# Designing a minibinder against a bacterial FeoA-like protein

The target is a bacterial ferrous iron transporter FeoA-like domain-containing protein, possibly just one domain of it.

Target sequence: MNCATFNNLMTSSVSLKEEYLIVPKNLSQAEINKEYMIKDVIADDKDIVDFLFTLGCFKGETITIISILAENFVITLKDARYSIDSELAAAVLL

Starting sequence of the 87-residue minibinder: GKVIYKIKIVDEPDPSYLRLTIFILRLKKNKDEDDENNRKYSTADVRYNKKKDKVVEAYYYDKNGKKKIDAKGVSLKEFKKILKKLN

Predicted starting complex, target first:
């Protein structure tokens, strides 16, 4: 391991969180046709959080993206199908 | 302000058509100036031809009640613009 590689590895090692967990941080980063469990719903605007709660986006619920087109996420949740934009999807933590 | 859409999608027996419930949320730029205790969003019920990208029939709901929207034949993208202006 040379010095330049060492510095890059040190930075990469400190930033291991996303590469080793396999689970994306939020729904906007999630894979299509894979079921995830909602860990939390967090947004700066409380109205966004309330808007997601009307879908049933609660901690412990499962959610699946069935397609993504132009930043619109078509999801299934509690046997219903919705299209949500990327800002709503980013608020759903996995 | 910014507008966010949430669309509930229901299939019809004819695969060309969908029933859409579109929820329109307007985000506030200044939360201190919004003293609204009532409805935070409006809704539209839409019959949509997904193969032709055309609205067939639409109704809009807000605090003032229900009204039919004259939007037959417009694309879903154009229909969202109409909804944005209504909010």
């Amino acid at each position: 391991m040379n010095c330049a590689t060492f510095n890059n590895l040190m930075t990469s090692s400190v930033s291991l969180k996303e590469e080793y967990l396999i689970v994306p941080k939020n729904l906007s980063q999630a894979e299509i046709n894979k079921e995830y469990m909602i860990k939390d719903v967090i947004a700066d605007d409380k109205d966004i959080v309330d808007f997601l709660f009307t879908l049933g986006c609660f901690k412990g619920e499962t959610i699946t993206i069935i397609s993504i087109l132009a930043e619109n996420f078509v999801i299934t949740l509690k046997d219903a199908r919705y299209s949500i934009d990327s800002e709503l999807a980013a608020a759903v933590l996995l | 302000g910014k507008v966010i859409y949430k669309i509930k999608i229901v299939d019809e027996p004819d695969p060309s058509y969908l029933r859409l419930t579109i929820f329109i949320l307007r985000l506030k730029k200044n939360k201190d100036e919004d003293d609204e205790n009532n409805r935070k969003y409006s809704t539209a019920d839409v019959r949509y031809n997904k193969k032709k990208d055309k609205v067939v029939e639409a109704y809009y709901y807000d605090k003032n009640g229900k009204k039919k929207i004259d939007a037959k034949g417009v694309s879903l993208k154009e229909f969202k613009k109409i909804l944005k202006k209504l909010n």

The site on the target combines helices and strands. The helices supply hydrophobic Ile48, Phe51, Leu55 and Leu88, along with polar Asp47, Thr54 and Glu87. The strands supply Val74 and the stretch from Ala80 to Asp85, and a loop adds Asp45. The binder meets this surface mainly through its first two strands.

All structures here, and all verdicts on whether a change strengthens, weakens or maintains binding, come from computation rather than measurement. Each round alters the binder and compares the variant with the parent sequence, meaning the best design up to that point.

## Round 1: Lys8Met and Tyr41Ala

Binder Lys8, in the first strand, rests against target Tyr82, while binder Tyr41, in a loop, lies on target Phe51. What happens when they become methionine and alanine?

Result: The variant scores below the parent sequence and cannot be placed reliably on the target. Losing the aromatic contact with target Phe51 may contribute, but the effects of the two changes cannot be separated.

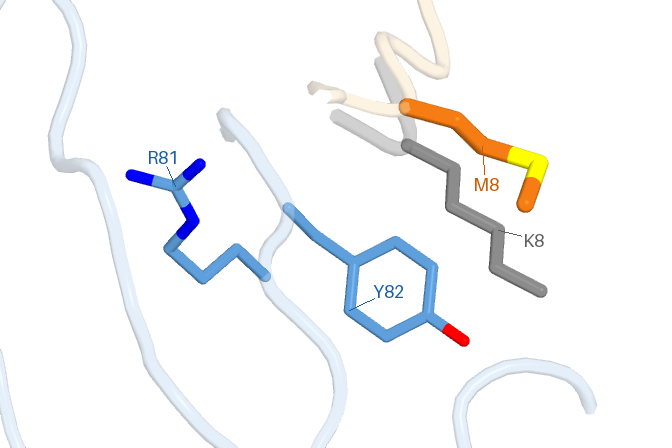
Lys8Met beside target Arg81 and Tyr82, with the old side chain in gray, the new one in orange and target residues in blue. These views use one predicted model apiece and draw its polar contacts as dashes; the description keeps to bonds found in a majority of the models.

## Round 2: Asp11Glu

Asp11, in the binder's first strand, forms a salt bridge with target Arg81. How does glutamate, with the same charge and one more methylene group, compare?

Result: Predicted affinity falls sharply, and no dependable binding arrangement emerges. The salt bridge probably depends on the reach of the side chain as well as its charge.

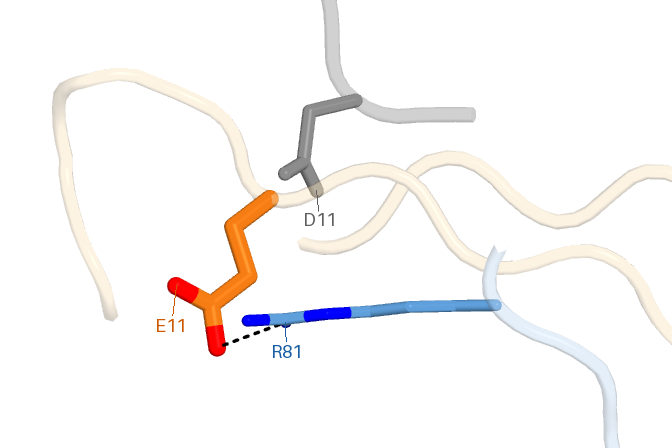
Asp11Glu shown with target Arg81.

## Round 3: Lys31Asp

The binder's loop residue Lys31 only grazes target Asp45. What does reversing its charge do?

Result: The change is predicted to be harmful, and the binder's position becomes uncertain. Repulsion between the new carboxylate and this acidic part of the target is a plausible cause.

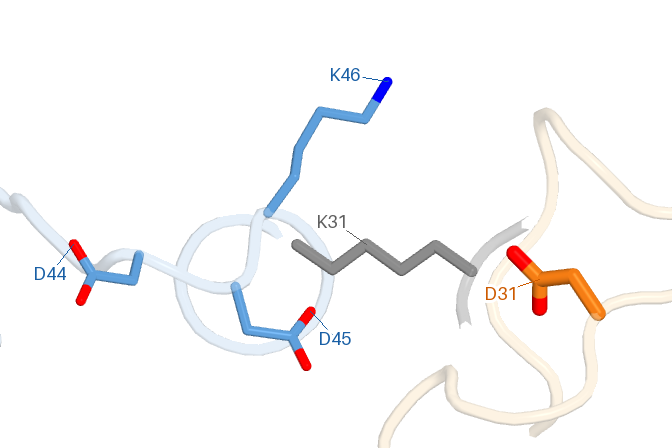
Lys31Asp, overlaid on the parent's pose, near target Asp44, Asp45 and Lys46.

## Round 4: Leu27Val

In the binder's second strand, Leu27 sits against target Ile48. How does valine, a smaller hydrophobic residue common in strands, fare here?

Result: This variant is a far poorer predicted binder, with no well-defined placement. Valine may be too short to cover target Ile48 as leucine does.

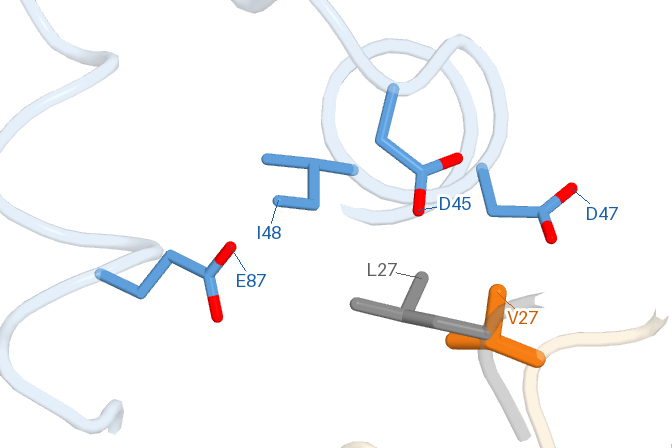
Leu27Val with target Asp45, Asp47, Ile48 and Glu87.

## Round 5: Leu18Ala

Leu18, also in the binder's second strand, makes marginal contact with target Arg81. What follows from trimming it to alanine?

Result: The change is predicted to be neutral and is not carried forward. Ala18 has no persistent contact with the target, and binder Lys50 now lies near the similarly charged target Arg81. The leucine seems to contribute little.

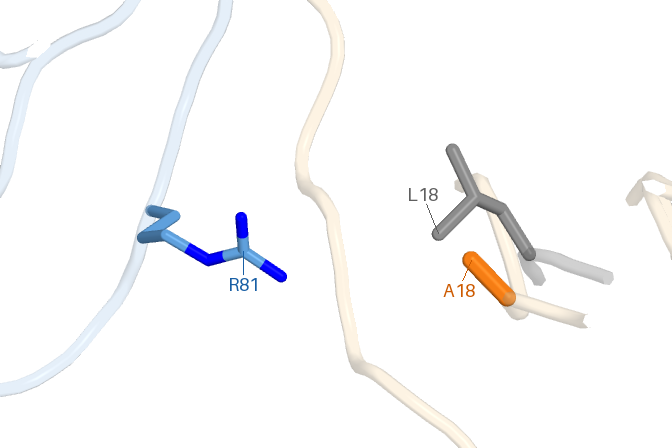
Leu18Ala next to target Arg81.

## Round 6: Leu18Phe and Lys80Tyr

Binder Leu18 brushes target Arg81, and Lys80, in the binder's helix, brushes target Asn72. What is the effect of placing aromatic rings at both positions?

Result: Predicted affinity falls, leaving the binding geometry unresolved. The faint original contacts do not explain this, and neither change can be blamed individually.

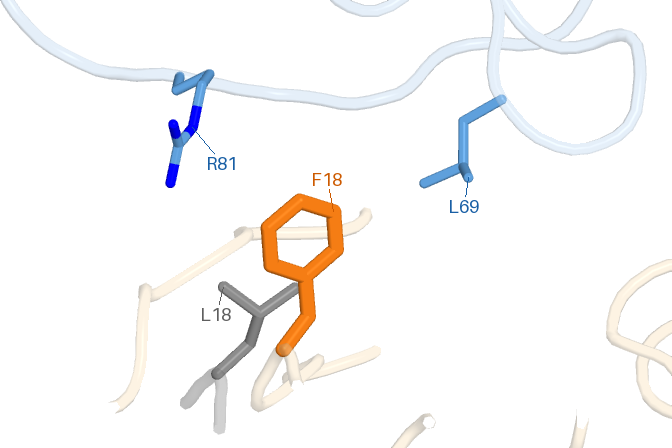
Leu18Phe with target Leu69 and Arg81.

## Round 7: Lys8Trp

The flexible side chain of binder Lys8 lies against target Tyr82. What if tryptophan takes its place?

Result: The variant scores far below the parent sequence and has no trustworthy modelled complex. A rigid, bulky ring may fit poorly beside target Tyr82, where binder and target strands run close together.

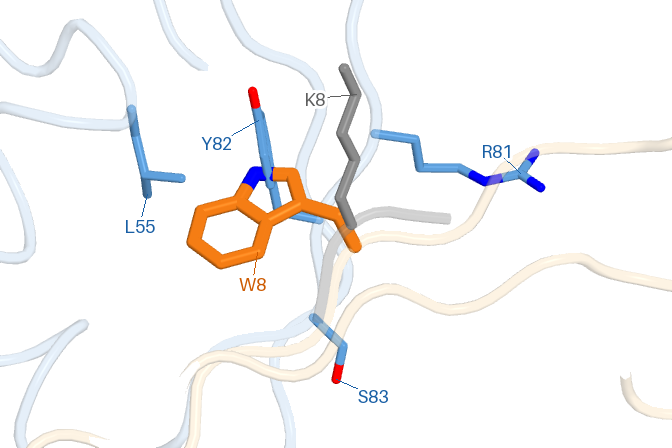
Lys8Trp, superimposed on the parent's pose, with target Leu55, Arg81, Tyr82 and Ser83.

## Round 8: Leu25Pro

From the binder's second strand, Leu25 contacts target Asp47 and Phe51. How does the design respond to proline?

Result: Proline is predicted to be strongly deleterious, and no clear docking arrangement remains. It lacks a backbone amide hydrogen and restricts backbone angles, so it likely distorts the strand as well as removing the leucine's contacts.

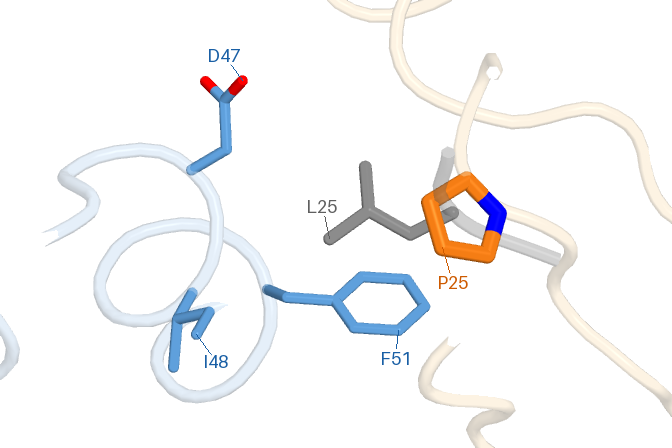
Leu25Pro, laid over the parent's pose, beside target Asp47, Ile48 and Phe51.

## Round 9: Leu25Tyr

Binder Leu25 has one aromatic partner, target Phe51, and one acidic partner, target Asp47. What does tyrosine, with its ring and hydroxyl group, do in this setting?

Result: Predicted affinity drops steeply, and the binder cannot be positioned with confidence. The space against the target helix probably accommodates leucine but not a longer, flat side chain.

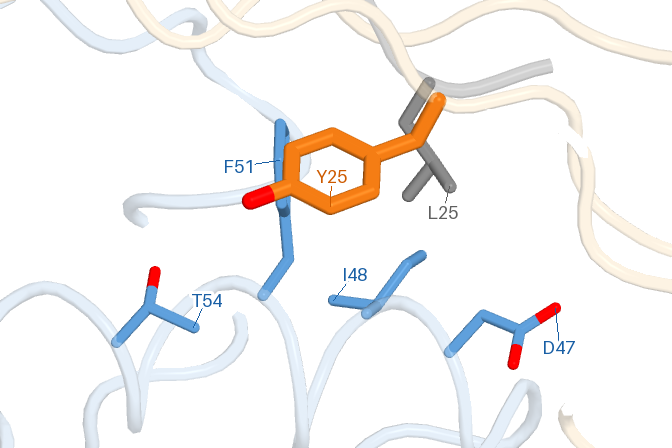
Leu25Tyr, overlaid on the parent's pose, with target Asp47, Ile48, Phe51 and Thr54.

## Round 10: Lys80Ala

Lys80, in the binder's helix, has only a glancing contact with target Asn72. What happens when it becomes alanine?

Result: The variant is a much poorer predicted binder, without a settled position on the target. So slight a contact does not account for so large a loss.

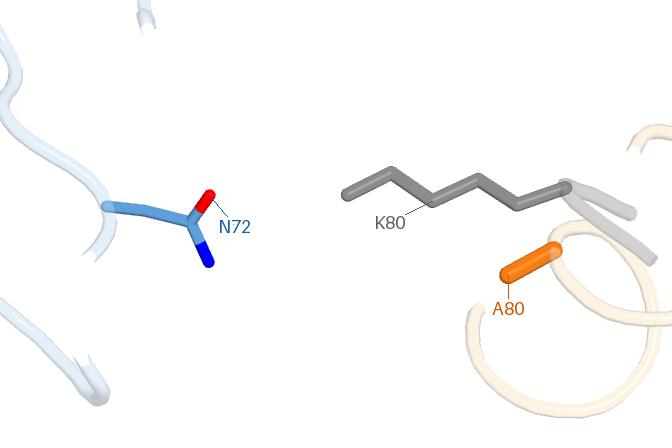
Lys80Ala, superimposed on the parent's pose, near target Asn72.

## Round 11: Lys6Gln

Lys6, in the binder's first strand, lies across target Phe51 and Leu55. It also hydrogen-bonds to target Thr54 and the backbone of Phe51. How does uncharged, polar glutamine perform?

Result: This change is predicted to be very harmful, and it yields no reliable complex. Glutamine may fail to reproduce lysine's hydrogen bonds while still holding a fairly long polar side chain against a hydrophobic patch.

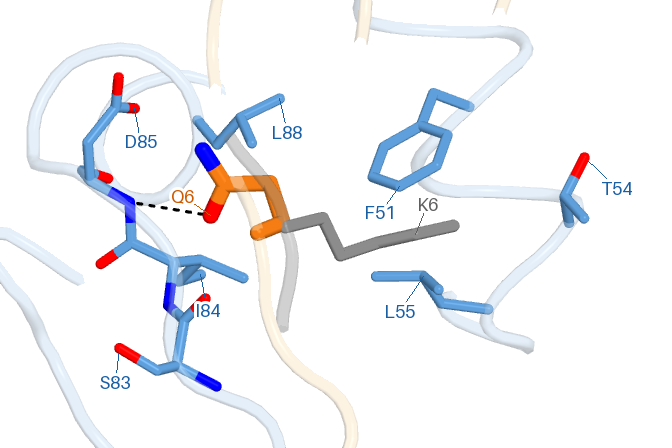
Lys6Gln among target residues including Phe51, Thr54, Leu55 and Leu88.

## Round 12: Ile7Tyr and Lys28Ser

Binder Ile7, in the first strand, shares a backbone hydrogen bond with target Ser83, and binder Lys28, in a loop, skims target Asp45. What comes of changing them to tyrosine and serine?

Result: Together they score far below the parent sequence, and the binding mode is uncertain. Tyrosine might disturb the strand pairing, or serine might remove a useful charge near the acidic target loop, but neither change is tested alone.

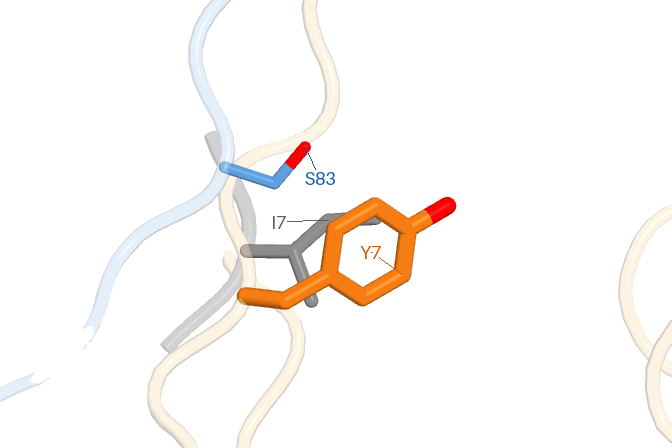
Ile7Tyr beside target Ser83.

## Round 13: Val10Glu

The parent sequence is still the starting design, whose Val10, in the first strand, has no lasting contact with the target. What does glutamate do here?

Result: Predicted affinity rises, and Val10Glu joins the parent sequence. Glu10 makes light contact with target Arg81. No salt bridge is seen for it, so the gain may reflect a looser attraction between opposite charges.

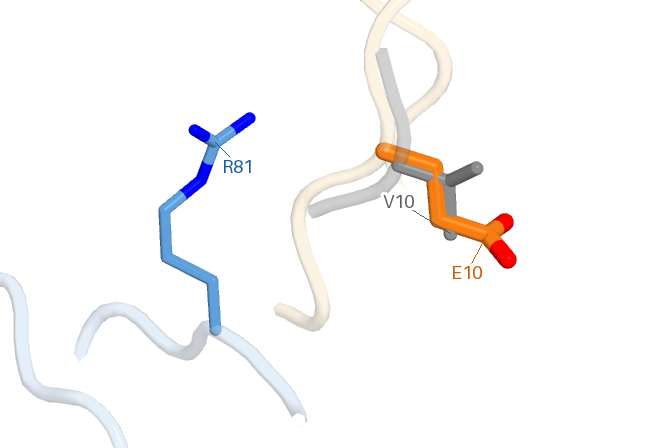
Val10Glu shown with target Arg81.

## Round 14: Lys6Ala

Binder Lys6 still contacts target Phe51 and Leu55, with hydrogen bonds to target Thr54 and the Phe51 backbone. What happens when its side chain is cut to a methyl group?

Result: The variant is a far better predicted binder and becomes the parent sequence. Ala6 nestles against target Phe51, although the hydrogen bonds and the Leu55 contact disappear, and binder Ile4 loses touch with Phe51. Given the glutamine result, small size probably matters more than removal of the charge: alanine may fit this hydrophobic surface without burying a long polar side chain.

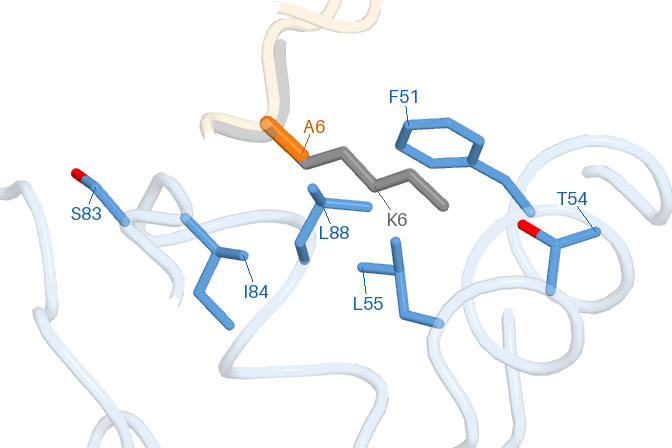
Lys6Ala among target residues including Phe51, Thr54, Leu55 and Ile84.

## Round 15: Lys40Gln

Lys40, in a binder loop, forms a salt bridge with target Asp47. What is the effect of exchanging it for uncharged glutamine?

Result: The exchange is predicted to be harmless but brings no clear gain, so the parent sequence keeps lysine. Gln40 makes no sustained target contact, while binder Ala6 picks up target Leu55. The salt bridge may be worth little, as is common for those exposed to water, or the added contact may offset its loss.

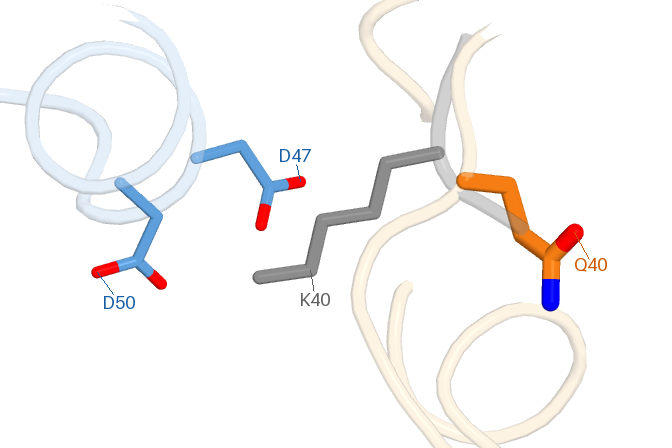
Lys40Gln near target Asp47 and Asp50.

## Round 16: Lys2Arg and Tyr5Phe

In the binder's first strand, Lys2 forms a salt bridge with target Glu87, and Tyr5 lightly contacts target Ser83, Ile84, Asp85 and Leu88. How do two conservative changes, to arginine and phenylalanine, fare together?

Result: The pair scores above the parent sequence, and both changes are carried forward. Arg2 keeps the salt bridge, and Phe5 grazes target Phe51, Ser83 and Leu88. Binder Ile4 regains target Phe51, and binder Ala6 reaches target Leu55. A closer hydrophobic fit may explain the gain, though it cannot be assigned to either change.

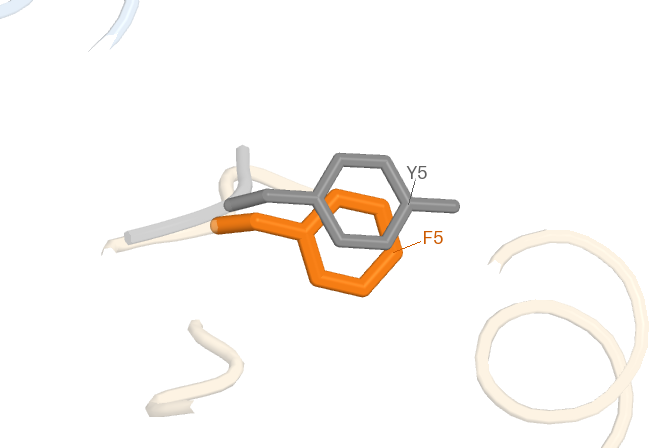
Tyr5Phe, with no target residue near enough to be drawn.

## Round 17: Leu27Asn

Binder Leu27 leans on target Ile48. What happens with asparagine, which has a similar branched outline but is polar?

Result: The change is predicted to be deleterious, and leucine stays. Asn27 leaves target Ile48 and only brushes target Asp45. Binder Ile4 trades target Phe51 for Glu87, and binder Ala6 and Phe23 both lose target Leu55. Taken with the valine result, this suggests that the position needs both reach and hydrophobic character.

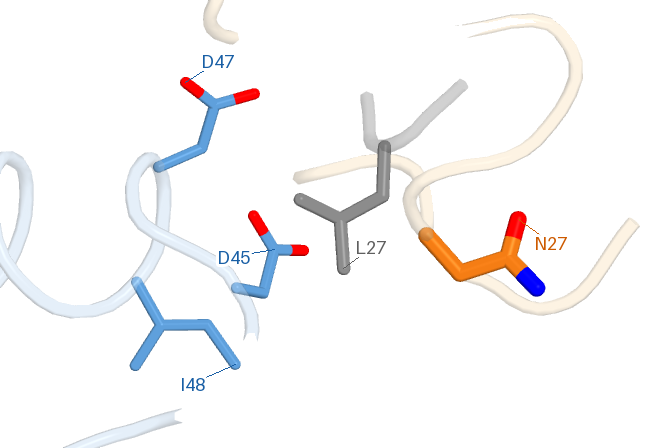
Leu27Asn with target Asp45, Asp47 and Ile48.

## Round 18: Ala6Thr

Binder Ala6 now touches target Phe51 and Leu55. How does threonine, somewhat larger and bearing a hydroxyl group, compare?

Result: Predicted affinity is about unchanged, and the parent sequence retains alanine. Thr6 contacts target Phe51 but not Leu55. Binder Ile4, Phe23 and Leu25 lose their contacts with target Phe51, Leu55 and Asp47, respectively. Threonine seems compact enough to be tolerated, and its preference for strands may compensate for these losses.

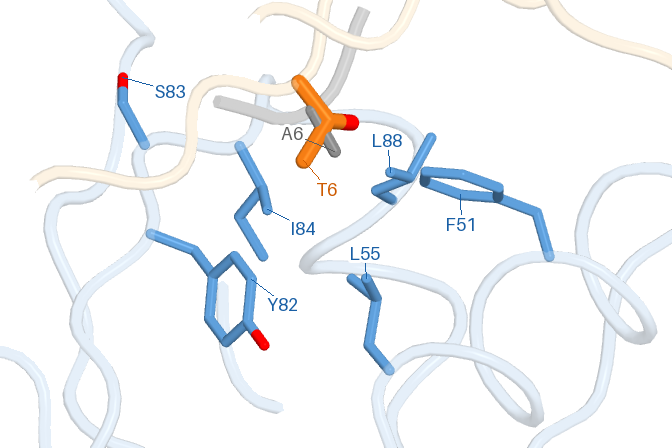
Ala6Thr among target residues including Phe51, Leu55, Tyr82 and Ile84.

## The resulting design

The best design of the series is the one from round 16. It carries Lys2Arg, Tyr5Phe, Lys6Ala and Val10Glu, and is a far better predicted binder than the starting design, with a confidently modelled interface.

Final sequence: GRVIFAIKIEDEPDPSYLRLTIFILRLKKNKDEDDENNRKYSTADVRYNKKKDKVVEAYYYDKNGKKKIDAKGVSLKEFKKILKKLN

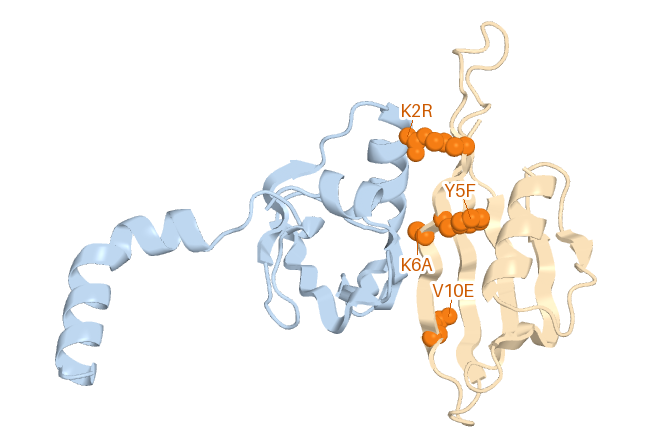
The whole final complex, with the target in pale blue, the binder in pale orange and the side chains that differ from the start as orange spheres.

## What this target wants from a binder

The predictions favor a binder that pairs a strand with the target's strand and covers the neighboring hydrophobic helical surface. Binder Ile7 and Ile9 provide the backbone hydrogen bonds, to target Ser83 and Arg81. Target Phe51 is the hub of the hydrophobic patch, surrounded by binder Ile4, Ala6, Phe23, Leu25 and Tyr41, while binder Ile4 and Leu27 cover target Ile48.

Within that patch, the predictions favor a small residue at binder position 6, where alanine and threonine do about equally well, and leucine at positions 25 and 27. Around it, they favor complementary charges: binder Asp11 and Glu10 near target Arg81, and a positive residue at position 2 opposite target Glu87. Binder Arg2 and Phe5 are supported only as a pair. The binder's Leu18 side chain and Lys40 salt bridge appear dispensable.

On the binder, the predictions argue against long polar side chains at position 6, tryptophan in place of Lys8, a longer acid at 11, proline or tyrosine at 25, a shorter or polar residue at 27, and a negative charge at 31. They also favor keeping binder Lys80, although its contacts do not reveal why.